Engineer: The target is the putative pre-16S rRNA nuclease from Oleidesulfovibrio alaskensis.

Target sequence: MKYLGIDYGTRRTGIAVTDGAGMMAFPRRTIVMSTRDAFFAELLSVVEEERPAGVVVGLPLLAGGEETLITRQVRNFVARLRRRSSLPVYLVAEELSSFEAGEDLREAGLSFREREAVVDQQAAVRILESFLNLPEDRRIPLEG

Starting binder: STVDYFLERAPPVIAKLRAKGKSSDEVRARLRSIVRQMFAGQGPTDAEIDAMAEVAIRLADAQ

The predicted pose of the binder on its target:
Amino acid sequence: MKYLGIDYGTRRTGIAVTDGAGMMAFPRRTIVMSTRDAFFAELLSVVEEERPAGVVVGLPLLAGGEETLITRQVRNFVARLRRRSSLPVYLVAEELSSFEAGEDLREAGLSFREREAVVDQQAAVRILESFLNLPEDRRIPLEG
Amino acid sequence: STVDYFLERAPPVIAKLRAKGKSSDEVRARLRSIVRQMFAGQGPTDAEIDAMAEVAIRLADAQ
């Protein structure tokens, strides 16, 4: 099955996709936030083009599973996505370092930084690779 | 490049397919399908797609 991978950021969001059998993940696109409506229009156009069986979103957490502001921003994104699409959504936990958590908070609240498009898309590839390494019975979409 | 990306990641995919008992023909067919999807059907000819799949197999066999 084909999956779409998302590394959500408030300014830049990386997109990756698998092949139709879910054997290889590869970079697809970076979406730059302008407005929320424009962002979701572009994201849903990618979904229509790729026709995935599900969407895999990276969920950044501190060590021990502690949530931060960045985690909450991702959860809010997922809620908005689920109101706009009936596709199954999967979360893949990613451990944040204290440095990464600090950088993301600055981006979310205080400053912008330019990222290379390749970096954003490679983060989305890593999310998909982690998901594809799970046994199939451990791939559980969000309920409700 | 897209070719370099594919060749770097193909050996572990080949190993996984072989571990599932896929034949050499099935492995080649899957690799060709991956290449077509990576290029979105744009650019490479069927001959080039076949060549990329064969290079990937040789790289996997050399490991």

Analyst: Every structure and binding outcome here is predicted, not measured.

Engineer: The first mutant changes the binder with Tyr5Arg, Arg30Met and Gln37His. What happens?

Analyst: Tyr5 touches target Ala25, Phe26 and Pro27. Arg30 salt-bridges to target Asp19, and Gln37 hydrogen-bonds to the target's Gly20 backbone. This mutant is far less likely to bind, by the model. No reliable bound structure emerges, and no single mutation can be blamed. The starting design remains the template.

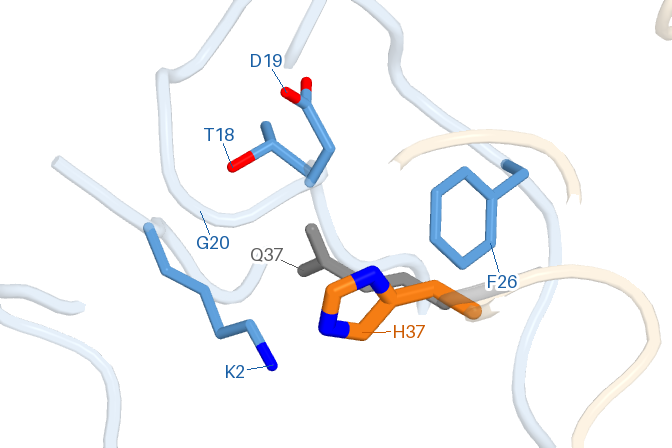
Gln37His is overlaid on the template's pose near target Asp19 and Gly20, with the old side chain gray, the new orange and target residues blue. Only one of the repeated predictions is pictured each time, with dashes for its possible hydrogen bonds; the discussion ignores those that don't recur across predictions.

Engineer: What about Met38Val alone?

Analyst: Met38, in the binder's second helix, rests against target Phe26. The mutation is predicted to be very harmful, and the binder cannot be placed with confidence. This particular template may depend on methionine's reach.

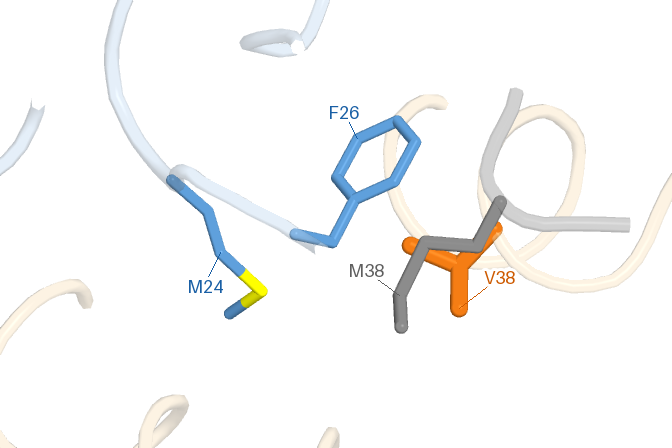
Met38Val is shown beside target Met24 and Phe26.

Engineer: And Ser1Pro with Ala60Val?

Analyst: Neither Ser1, at the binder's tip, nor Ala60, in its third helix, has a steady target contact. The mutant is expected to be a stronger binder and becomes the template. Pro1 grazes target Pro27, while binder Arg30 loses its salt bridge. These contacts don't explain the gain, and neither mutation can take sole credit.

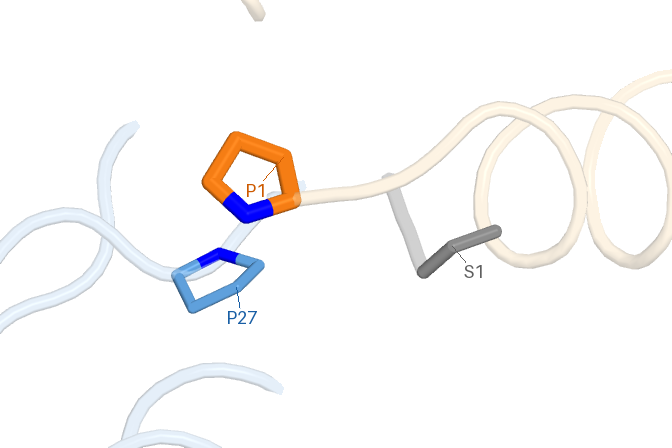
Ser1Pro is shown near target Pro27, with the old binder overlaid on the new pose.

Engineer: How do Leu17Phe, Arg30Val and Ile34Tyr fare together?

Analyst: Leu17 touches target Met23, Arg30 meets target Ala21 and Met23, and Ile34 lies against target Asp19 and Met24. A far weaker binder is expected. No trustworthy pose results; the added rings might crowd the target's methionines.

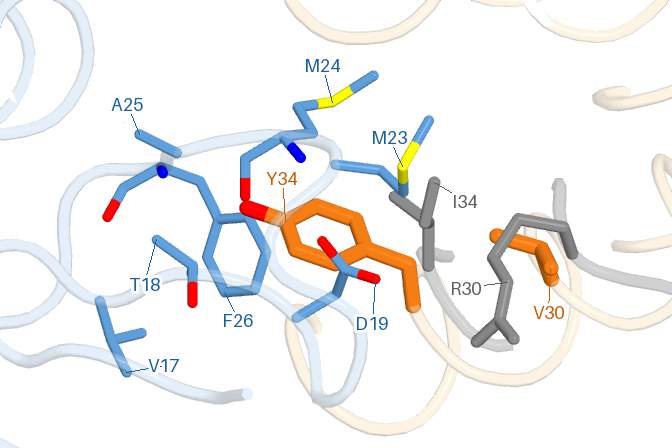
Ile34Tyr and Arg30Val are overlaid on the template's pose near target Asp19, Met23 and Met24.

Engineer: What does Tyr5Phe do?

Analyst: Tyr5, in the first helix, hydrogen-bonds to the target's Ala25 backbone and touches its Phe26 and Pro27. The mutation is predicted to be helpful and is kept. Phe5 retains both ring contacts and adds target Val125. Binder Pro1 also settles against target Pro27, and binder Met38 against target Met24. Losing the hydroxyl probably lets the ring fit this nonpolar patch better.

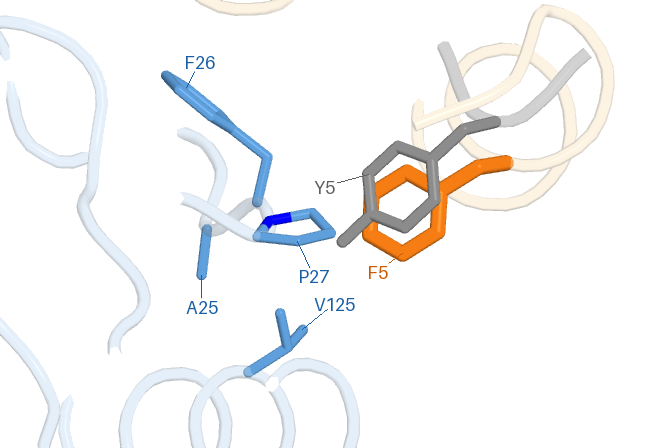
Tyr5Phe is shown with target Ala25, Phe26, Pro27 and Val125.

Engineer: What comes of Ile34Val?

Analyst: Ile34 reaches from the second helix to target Asp19 and Met24. By the model, the mutant is less likely to bind. Valine keeps both partners, but binder Val13 loses target Met24 and binder Lys16 loses target Met23. Isoleucine's extra carbon may help seat the neighboring helix.

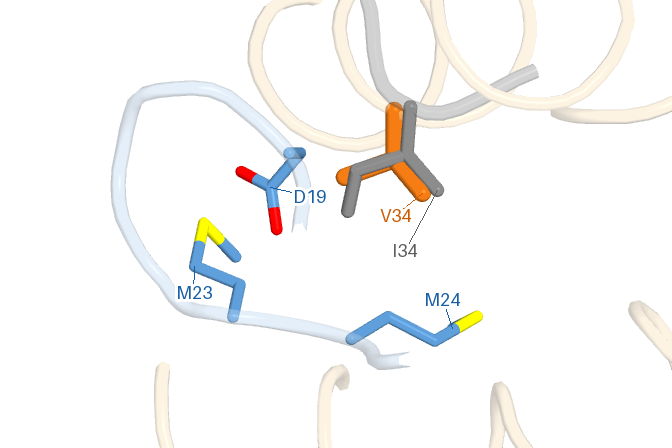
Ile34Val is shown with target Asp19, Met23 and Met24.

Engineer: And Arg30Met by itself?

Analyst: Arg30, in the second helix, now touches only target Ala21. This mutant is expected to be a stronger binder and takes over as the template. Met30 contacts target Ala21 and Met23. With the salt bridge already gone, an uncharged, flexible chain plausibly suits these nonpolar neighbors better.

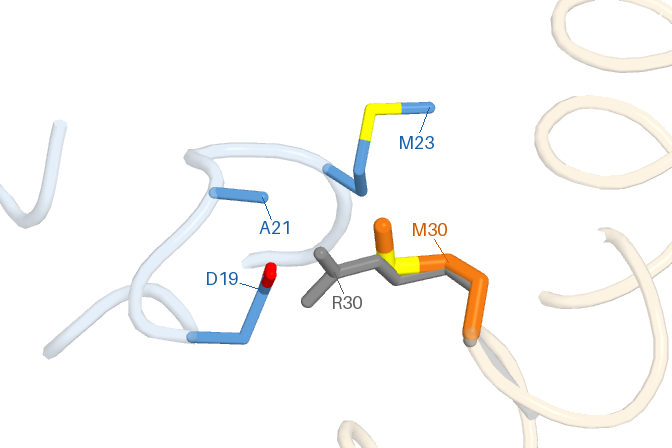
Arg30Met is shown with target Asp19, Ala21 and Met23.

Engineer: How does Met38Val do on this template?

Analyst: Met38 still leans on target Phe26. Here the mutation is predicted to be harmless, with no clear gain, so it isn't kept. Valine holds that contact, though binder Phe5 loses one with target Ala25. The intervening mutations may have made methionine's length dispensable.

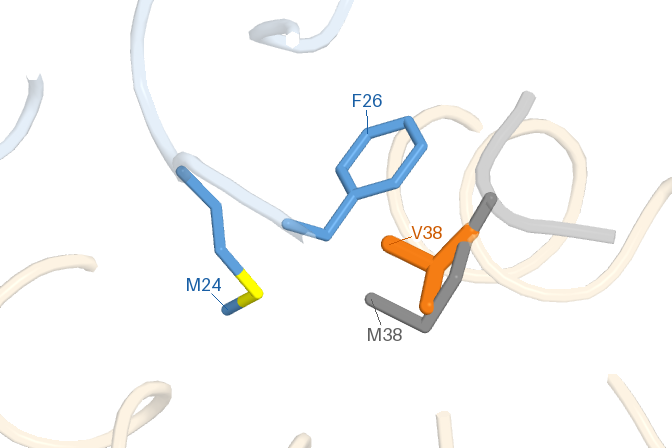
Met38Val is shown near target Met24 and Phe26.

Engineer: What about Phe5Leu, Arg9Trp and Ile34His?

Analyst: Phe5 covers target Ala25, Phe26, Pro27 and Val125. Arg9 touches target Met24 and salt-bridges to target Glu129, while Ile34 meets target Asp19 and Met24. The combination is predicted to be very harmful, leaving no dependable pose. Losing the salt bridge while reshaping two nonpolar contacts could be responsible, but the effects can't be separated.

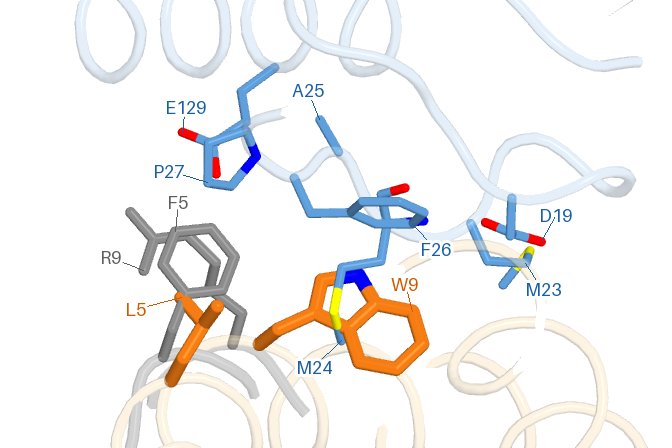
Phe5Leu and Arg9Trp are overlaid on the template's pose near target Met24, Phe26 and Glu129.

Engineer: And Ile34Val, now with binder Met30 present?

Analyst: Ile34 still sits against target Asp19 and Met24. The mutant is again expected to be a weaker binder. Valine preserves those contacts, but binder Lys16 parts from target Met23, and binder Met30 from target Ala21. Shortening this side chain seems to loosen the surrounding packing.

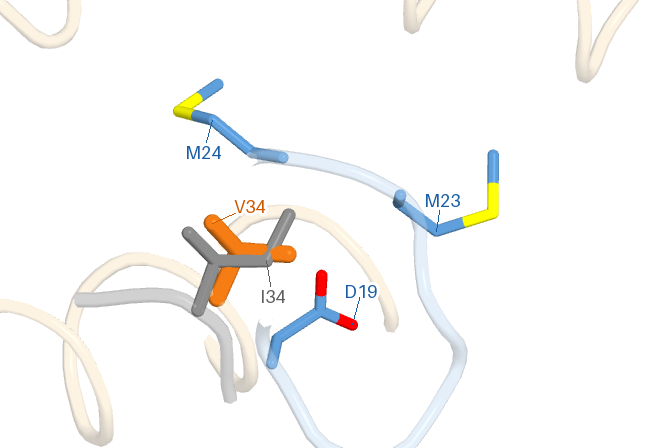
Ile34Val is shown beside target Asp19, Met23 and Met24.

Engineer: What happens with Ala10Ile?

Analyst: Ala10, in the first helix, only brushes target Met24. The mutation is predicted to be harmful. Isoleucine makes no firmer contact. Binder Arg9 loses target Met24, while binder Phe5 gains it and loses target Ala25, suggesting that the bulk displaces its neighbors.

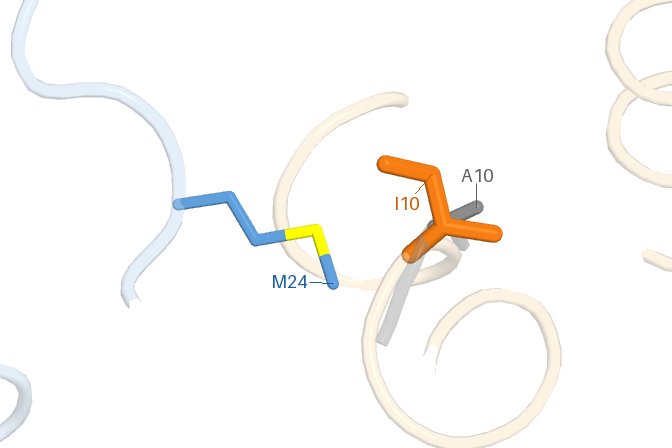
Ala10Ile is shown beside target Met24.

Engineer: How about Phe5Val, Ile34Trp and Gln37Arg?

Analyst: Phe5 occupies the patch around target Phe26, Ile34 touches target Asp19 and Met24, and Gln37 bonds to the target's Gly20 backbone. Binding is far less likely, by the model. There is no credible pose to inspect, but valine may underfill its site and tryptophan overfill its own.

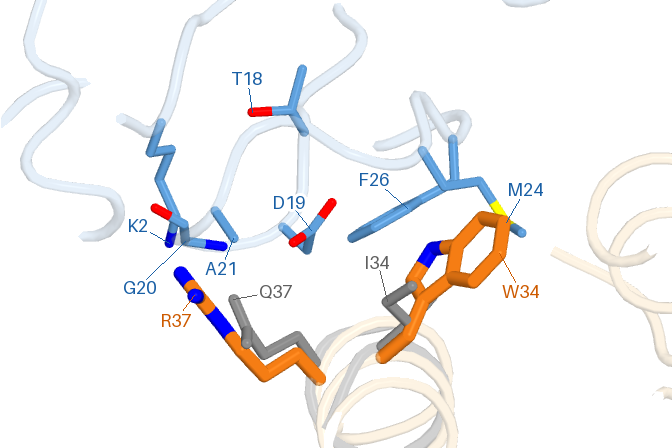
Gln37Arg and Ile34Trp are overlaid on the template's pose near target Asp19, Gly20 and Met24.

Engineer: What do Pro12Arg, Met38Val and Val55Thr give?

Analyst: Pro12, in the first helix, and Val55, in the third, lack steady target contacts; Met38 touches target Phe26. A stronger binder is expected, and all three mutations enter the template. Arg12 skims target Asn133, Val38 keeps target Phe26, and Thr55 has no steady partner. Binder Phe5 loses target Ala25, and binder Met30 loses target Met23, so contacts don't account for the gain. Replacing proline might steady the helix, but no mutant isolates that.

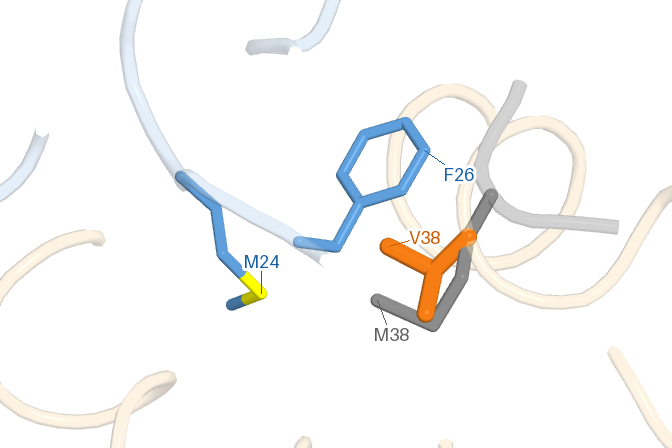
Met38Val is shown with target Met24 and Phe26.

Engineer: And Leu17Tyr?

Analyst: Leu17, in the first helix, lies against target Met23. This mutant is less likely to bind, by the model. Tyrosine keeps the contact, but binder Met30 loses target Ala21. The larger ring may nudge the neighboring helix away.

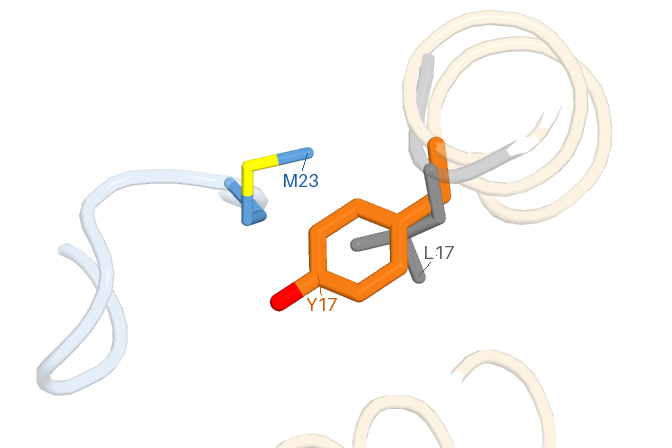
Leu17Tyr is shown beside target Met23.

Engineer: What about Pro1Leu, Ile34Phe and Gln37Met?

Analyst: Pro1 touches target Pro27, and Ile34 touches target Asp19, Met23 and Met24. Gln37 contacts the target's Asp19, Phe26 and Gly20 backbone. The mutant is expected to be a much weaker binder. Leu1 and Phe34 keep the old partners, and Phe34 adds target Phe26, but Met37 holds only that ring and lacks the hydrogen bond. Binder Phe5, Phe6 and Met30 lose target Phe26, Met24 and Ala21, respectively. Crowding and the missing bond may both contribute.

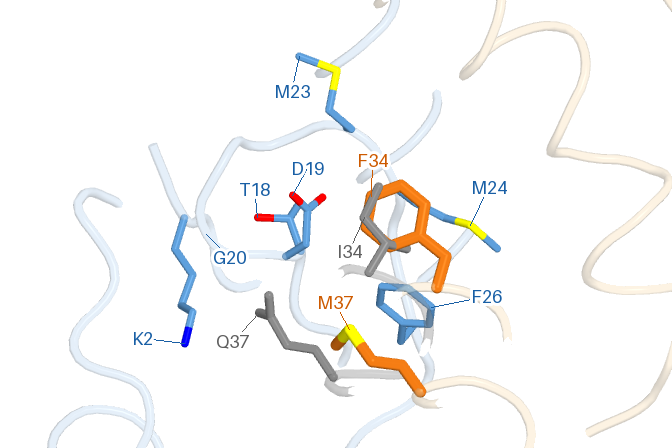
Ile34Phe and Gln37Met are shown with target Asp19, Gly20, Met24 and Phe26.

Engineer: How does Ile34Pro fare?

Analyst: Ile34 lies against target Asp19, Met23 and Met24. The mutation is predicted to be harmful. Proline trades target Met23 for Phe26. Binder Arg12 gains a salt bridge to target Glu129, and binder Ser33 a hydrogen bond to target Asp19, but binder Val13 and Lys16 lose target Met23. Proline probably distorts the helix and shifts the packing.

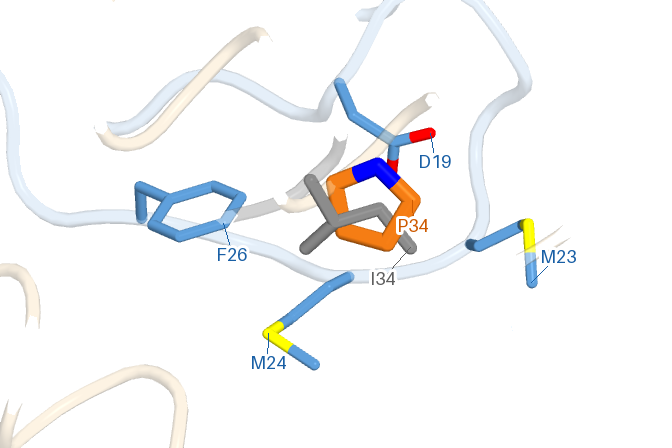
Ile34Pro is shown with target Asp19, Met23, Met24 and Phe26.

Engineer: Which design is best overall?

Analyst: The template carrying Ser1Pro, Tyr5Phe, Pro12Arg, Arg30Met, Met38Val, Val55Thr and Ala60Val. It is expected to be a far stronger binder than the start, and its interface is confidently predicted.

Final binder: PTVDFFLERAPRVIAKLRAKGKSSDEVRAMLRSIVRQVFAGQGPTDAEIDAMAETAIRLVDAQ

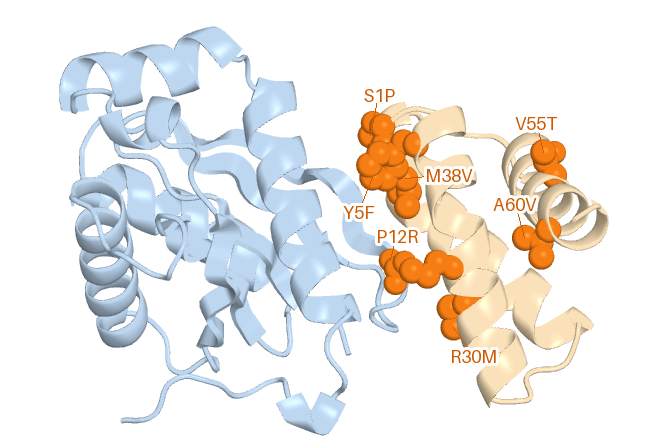
The final complex shows the target in pale blue, the binder in pale orange and side chains that differ from the start as orange spheres.

Engineer: What does this target want from a binder?

Analyst: The predictions favor closely fitted nonpolar side chains over the target's Met23 to Pro27 stretch. Binder position 5 prefers phenylalanine to tyrosine against target Phe26, Pro27 and Val125. Binder Phe6, Val13, Lys16, Leu17 and Ile34 cover the two target methionines, with isoleucine favored over valine or proline at 34. Methionine suits binder position 30, while valine at 38 is tolerated only in later templates.

Two polar contacts persist: binder Arg9 with target Glu129, and binder Gln37 with the target's Gly20 backbone, though neither position is mutated alone. The predictions disfavor extra bulk at binder positions 10 and 17, and combinations that replace several interface residues at once.